User: The target is a DUF86 domain-containing protein.

Target sequence: MDLQTRVLTIISDIDRFFRDYEKITSEGAIQDADTTRFHAISMVLFTILNLSFELGEEVIGYRHAGLPSTYRDIFRILWEEKLIDENIREKMSHMVYYRNRLAHQYAGLNREDIDAIISNIDVIKNYIQKMKVALKEVSSC

Starting minibinder: MKKYTPDELYEIFKEFLKENGLENPEETMKKLPELKEYMKEKVGGISDDEAMDIIFRLFLRQFP

The predicted pose of the binder on its target:
Amino acid sequence: MDLQTRVLTIISDIDRFFRDYEKITSEGAIQDADTTRFHAISMVLFTILNLSFELGEEVIGYRHAGLPSTYRDIFRILWEEKLIDENIREKMSHMVYYRNRLAHQYAGLNREDIDAIISNIDVIKNYIQKMKVALKEVSSC
Amino acid sequence: MKKYTPDELYEIFKEFLKENGLENPEETMKKLPELKEYMKEKVGGISDDEAMDIIFRLFLRQFP
Repeated sequence: MDLQTRVLTIISDIDRFFRDYEKITSEGAIQDADTTRFHAISMVLFTILNLSFELGEEVIGYRHAGLPSTYRDIFRILWEEKLIDENIREKMSHMVYYRNRLAHQYAGLNREDIDAIISNIDVIKNYIQKMKVALKEVSSC
Repeated sequence: MKKYTPDELYEIFKEFLKENGLENPEETMKKLPELKEYMKEKVGGISDDEAMDIIFRLFLRQFP
């Protein structure tokens, strides 16, 4: 599997999971009693976050900008490369916290964590758009 | 061998999407092998790697 195919696969999967996200959330607020939608949205958000972080790693690799040691390093490096602004850096770094919480919730899902991710969904979309722009500009540098 | 401009390559790429009814990234990626062969045939004289370089840029242009 070549690098470009891997990147396009990540982008394709992000698009697919955002379509799932839109479908789940378009049905109105997710009630606590709707365990099925609550688990579905949790899985979709977890996957979107993981793919978003992976996309950032690929951008860093394409630019030869270093090797992130942690997920938070991804956003620091992207900011240093001037690919994202401080607001995106801060908010995406905070999404690492929520991704880790989702990964470790065995007994039940935390509504507040889900709501926090949803309230930042536009920042996540903006970040992904910035990464796509960065990938389009790789050969022009 | 004919050299194509980026816009000419994009029109070739869009024709493939139209002929195959491909409207999103997921559908397009399912047809990636066919798209690579299509680009190789239309452009001529390019490798799989070169076709993939072209597709990568055009895919990002099409699905911003």

All structures here are computed rather than measured, as is every verdict on whether a mutation helps or harms binding.

What happens with N24R and E26D in the binder?

Reply: This variant is expected to be a much weaker binder. In the starting design, loop residue N24 grazes the target's D15 and R19, while E26 on helix 2 forms salt bridges with target R16 and R19. The variant cannot be placed reliably, but a new arginine near those two may be repelled.

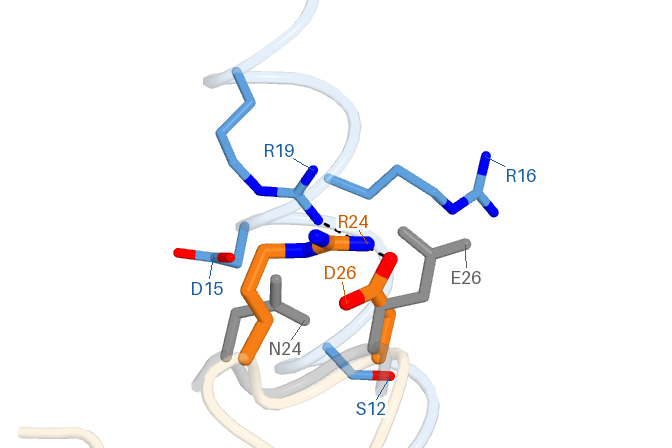
E26D and N24R beside target S12, D15, R16 and R19, with old side chains gray, new ones orange and target residues blue. The close-ups each come from a single predicted structure, whose polar contacts are dashed; the text goes by what most predictions agree on, which may be fewer bonds.

User: What about R57L and F59Y, both on helix 3?

Reply: Predicted binding is greatly reduced. L57 still meets target S139 and adds S140, and Y59 keeps the contact with target L8. Elsewhere, despite some gains, the binder's E26 and M29 lose target S12, and its L60 loses target L135. The new hydroxyl may sit poorly against a leucine, though neither mutation is tested alone.

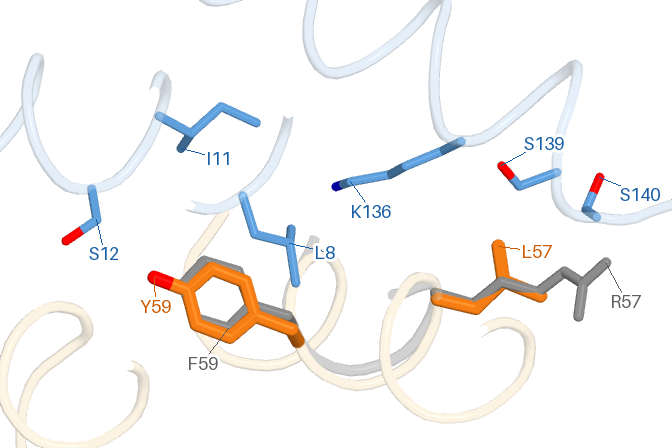
R57L and F59Y with target L8, S139 and S140.

User: How do I55R, L60D and P64Q fare?

Reply: They come out far behind the starting design in the prediction, with no dependable bound structure. I55 has no steady target contact and P64 only slight ones, but L60 rests against target L135 and K136. Aspartate there would put a charge against a leucine, a plausible cost.

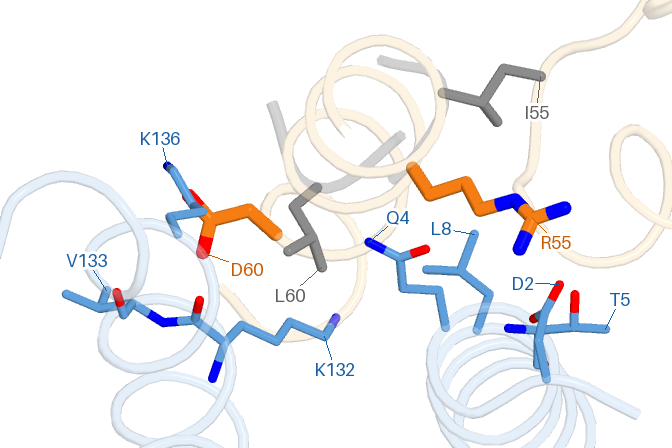
I55R and L60D overlaid on the earlier pose, with target Q4, L8 and K136.

User: And E26D, D53K and L60Y together?

Reply: The calculation strongly disfavors them. D53 on helix 3 originally hydrogen-bonds to target Q4, and lysine changes both its reach and its charge. Tyrosine may also be too bulky where L60 meets target L135. Both ideas are inferences, since the variant's placement is uncertain.

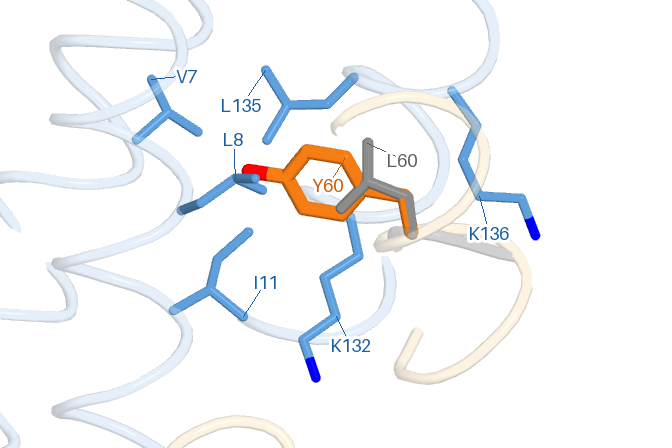
L60Y superimposed on the earlier pose, near target L8, L135 and K136.

User: What do F56Q and P64V do?

Reply: They are predicted to weaken binding greatly. F56 on helix 3 nestles among target Q4, V7, L8, Y62 and L135. No trustworthy complex emerges, but polar glutamine would probably cover this largely hydrophobic patch less well than an aromatic ring.

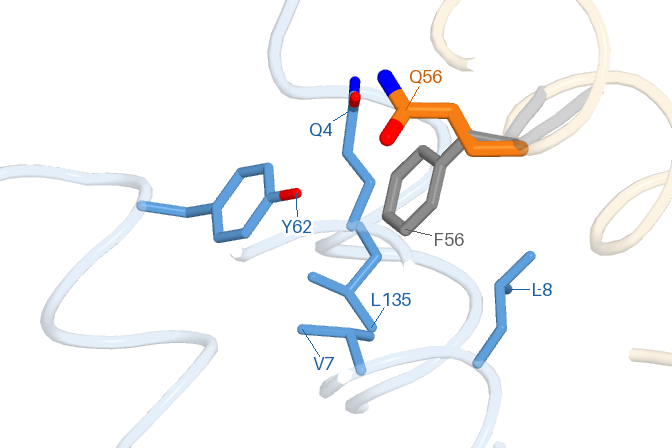
F56Q laid onto the earlier pose, among target Q4, V7, L8, Y62 and L135.

User: How does the variant with D53N, F59L and P64A compare?

Reply: It falls far behind in the prediction. D53 bonds to target Q4 and F59 lies against target L8, roles that asparagine and leucine could in principle fill. With no settled structure for the variant, the contacts do not explain the loss.

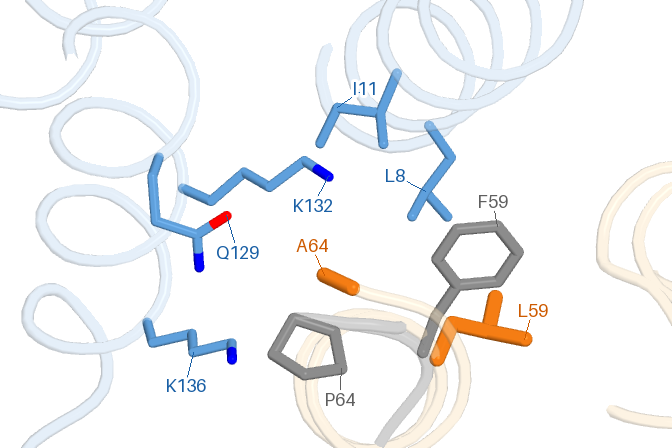
P64A and F59L with target L8, Q129 and K132.

User: What about M29W with L60Y?

Reply: A much weaker binder is expected, and its position on the target is unresolved. M29 on helix 2 touches target L8 and S12, while L60 touches target L135 and K136. Replacing both aliphatic side chains with large, rigid rings may crowd the target's helices.

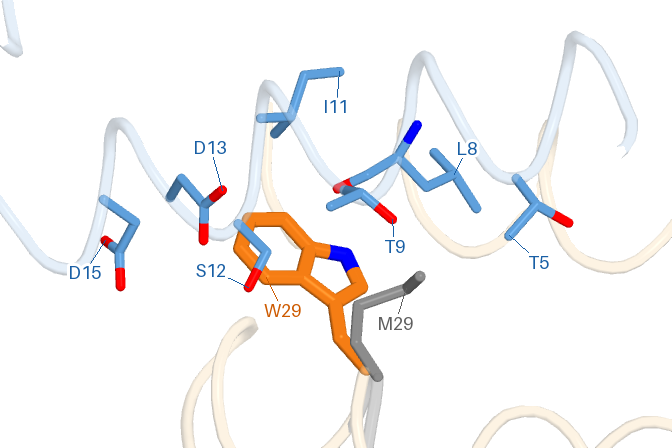
M29W overlaid on the earlier pose, beside target L8, T9 and S12.

User: Suppose the mutations are E26L, L32T and P64N.

Reply: Predicted binding is sharply reduced. Leucine cannot make the salt bridges that E26 forms with target R16 and R19. That is a likely cost, as L32 and P64 only skim the target, but there is no reliable model of the new contacts.

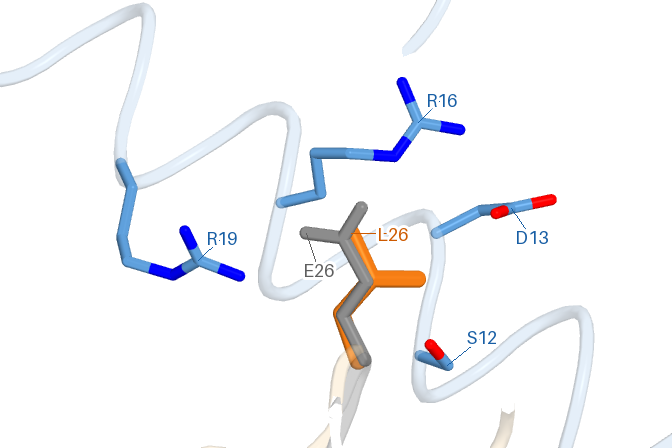
E26L placed on the earlier pose, near target S12, R16 and R19.

User: And M52H, F56Y and F63L, all on helix 3?

Reply: This variant is heavily disfavored by the calculation. M52 lies against target Q4 and L8, whereas H52 hydrogen-bonds to target D2 and T5. Y56 gains a hydrogen bond to target Y62 but loses L135. L63 reaches target I11, and its backbone bonds to target K136, which the binder's L60 no longer touches. The new hydrogen bonds may not repay the lost packing, since polar groups must shed water to form them.

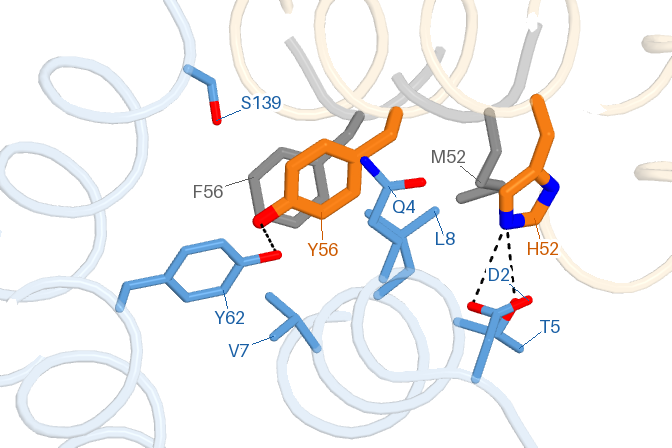
F56Y and M52H with target D2, T5, L8 and Y62.

User: What follows from R57E, L60A and P64V?

Reply: They are predicted to weaken binding substantially, leaving no clear docking arrangement. Alanine is probably too short to replace L60 against target L135 and K136. R57E also reverses a charge beside target S139, so the cause cannot be pinned to one position.

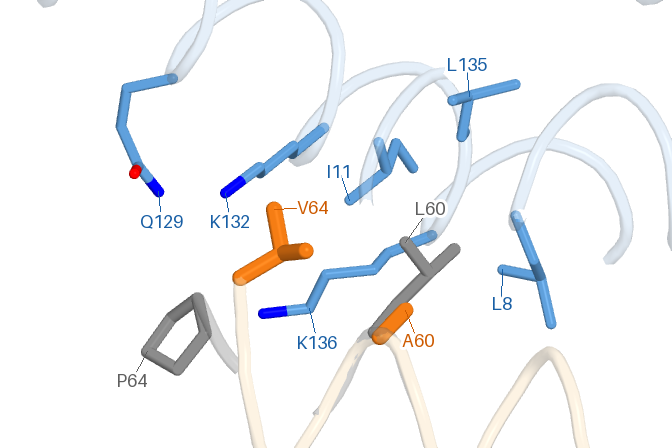
L60A and P64V overlaid on the earlier pose, with target K132, L135 and K136.

User: How about L32V and M52E?

Reply: The pair comes out far behind in the prediction. L32 on helix 2 only brushes target T5, but M52 covers part of target Q4 and L8. Glutamate may be unwelcome beside that leucine and the target's acidic D2, although its actual placement is uncertain.

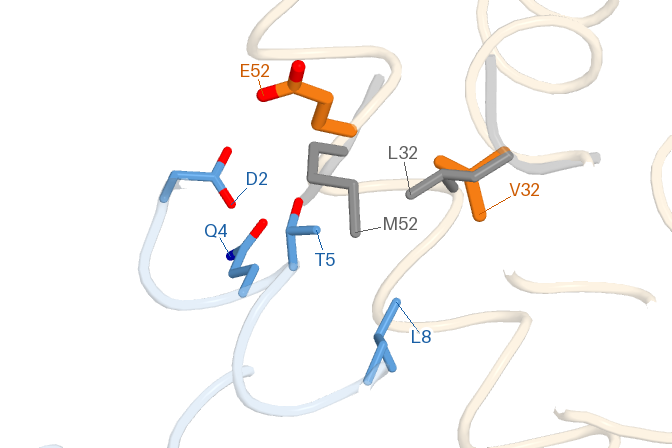
M52E and L32V near target D2, Q4, T5 and L8.

User: What is the result of L32F and P64K?

Reply: Predicted binding is greatly reduced, with no convincing complex. The faint original contacts explain little. Lysine at the binder's end might be repelled by target K132, or the larger ring at position 32 might disturb the binder's own packing.

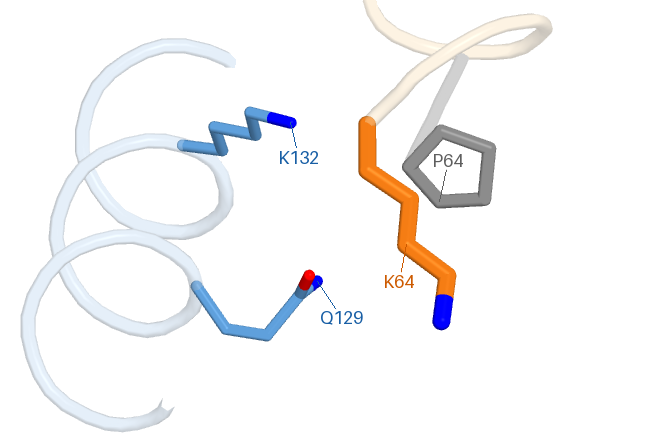
P64K superimposed on the earlier pose, beside target Q129 and K132.

User: And E26Y with F63R?

Reply: This is expected to be a weaker binder. It docks differently, with Y26 against target A40 and R63 close to the like-charged target R16. Losing the E26 salt bridges may remove an anchor for the original arrangement.

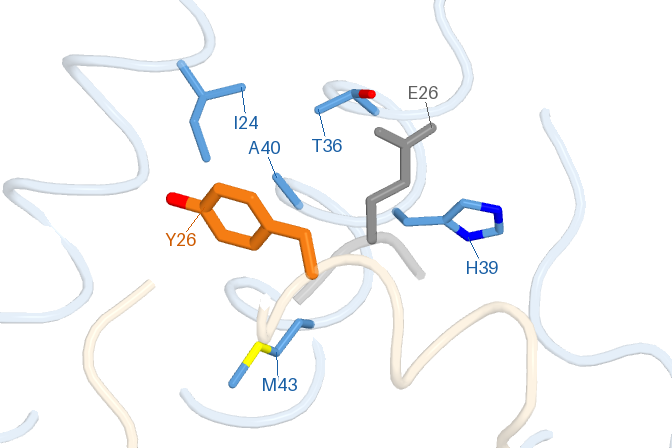
E26Y with the old binder laid onto the new pose, near target H39, A40 and M43.

User: What do F13Y, N24A and M29I give?

Reply: The calculation strongly disfavors them and yields no secure placement. F13 on helix 1 makes no lasting target contact, so any effect may come through the fold. Branched isoleucine may also fit target L8 and S12 less readily than flexible M29.

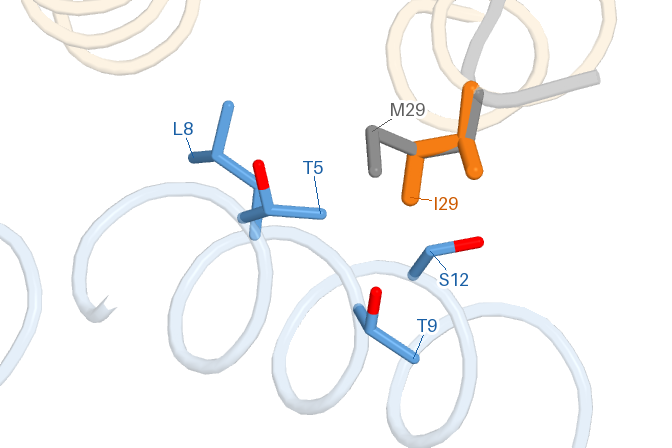
M29I laid onto the earlier pose, with target T5, L8, T9 and S12.

User: How do L32Q, R57A and F59Y fare?

Reply: They land far behind in the prediction. Alanine shortens the side chain that meets target S139, and the other two mutations add polar groups near target T5 and L8. The new contacts are unknown, but a second loss involving F59Y hints that phenylalanine suits that position better.

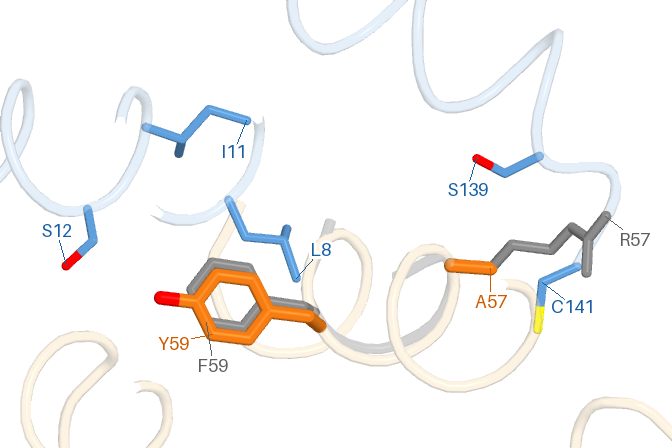
F59Y and R57A beside target L8, I11 and S139.

User: What about M29Q, L32K and F63T?

Reply: This variant is expected to be a much weaker binder, so the start remains the best design so far. Three hydrophobic side chains become polar, including M29 against target L8. That could erode both the interface and the binder's core, though no dependable structure shows which.

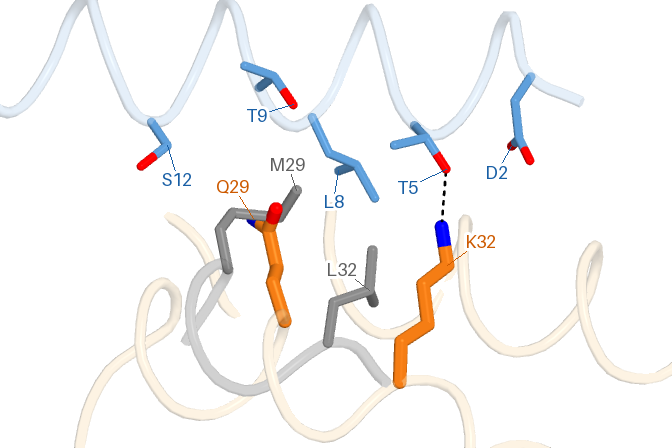
M29Q and L32K with target T5, L8 and S12.

User: And N24Y with F63W?

Reply: Predicted binding is improved, and this becomes the best design so far. Y24 lies against target R19, which N24 only grazed, while W63, like F63, hardly reaches target K132. Aromatic rings pair well with arginine's flat charged group, which may explain the gain, but the mutations are not separated. There are costs too: binder E26 loses its hydrogen bond to target S12 and its salt bridge with R16 and sits near the acidic D15, and binder M29 loses S12.

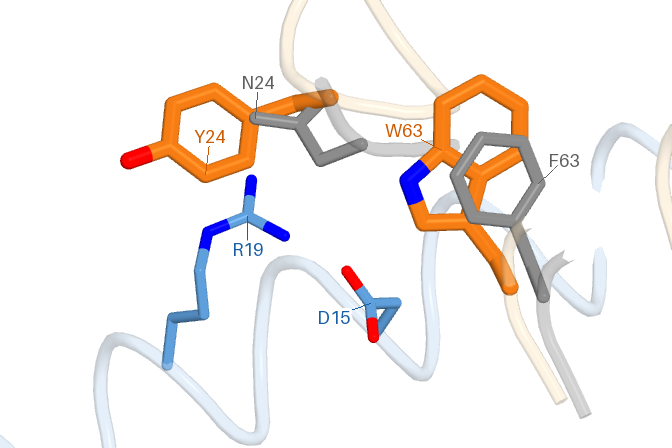
N24Y and F63W, with target D15 and R19.

User: What happens when E26D, R57M and P64V are added to that design?

Reply: They are predicted to strengthen binding, and all three are kept. D26 restores the salt bridge with target R16, retains the one with R19 and touches S12, though it stays near D15. M57 makes less contact with target S139 than R57 did. V64 settles against target K132, V133 and K136, and its backbone hydrogen bond shifts from K132 to K136. The binder's P25 also gains a backbone bond to target S12, and its L60 reaches target L8.

Better charge pairing and terminal packing may both contribute. E26D and P64V also appear in disfavored variants, so the accompanying mutations seem to matter.

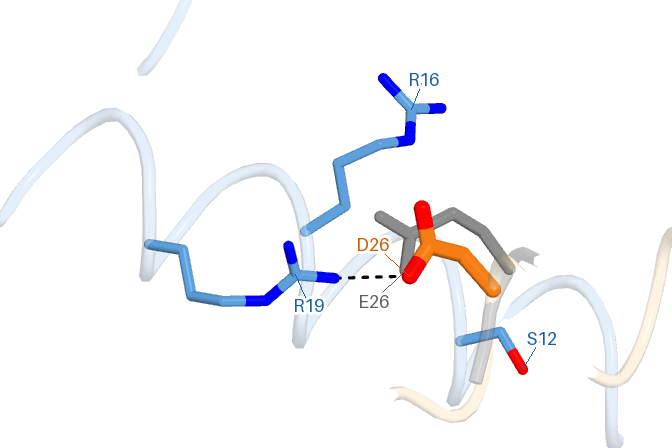
E26D beside target S12, R16 and R19.

User: Which design is best overall?

Reply: The one carrying N24Y, E26D, R57M, F63W and P64V, which comes out far ahead of the start in the prediction and has a confidently modelled interface.

Final sequence: MKKYTPDELYEIFKEFLKENGLEYPDETMKKLPELKEYMKEKVGGISDDEAMDIIFMLFLRQWV

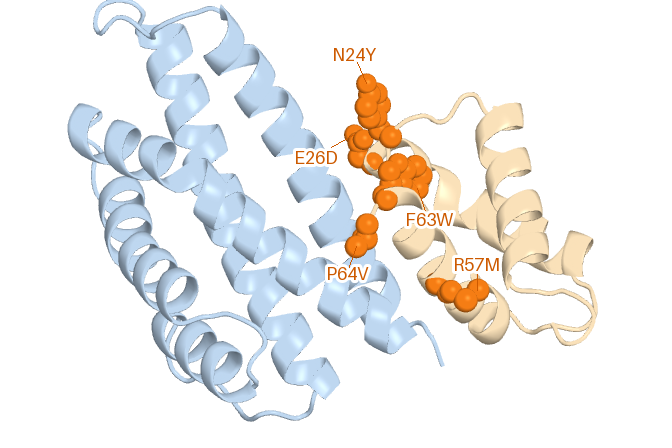
The whole final complex, with the target pale blue, the binder pale orange and side chains that differ from the start as orange spheres.

User: What does this target want from a binder?

Reply: The predictions favor a hydrophobic face around target L8, built from the binder's M29, F56, F59 and L60, with M52 and a hydrogen-bonding D53 at target Q4. At one edge, they favor an acidic residue at binder position 26 for target R16 and R19, alongside an aromatic ring at 24. At the binder's end, they favor valine against target K132, V133 and K136. W63 and M57 are carried along without a clear contact role.

The calculation disfavors variants that put polar or charged groups into the hydrophobic face, enlarge M29 or L60, shrink L60, or remove the acid at 26. Since every variant combines mutations, these preferences for individual positions remain inferences.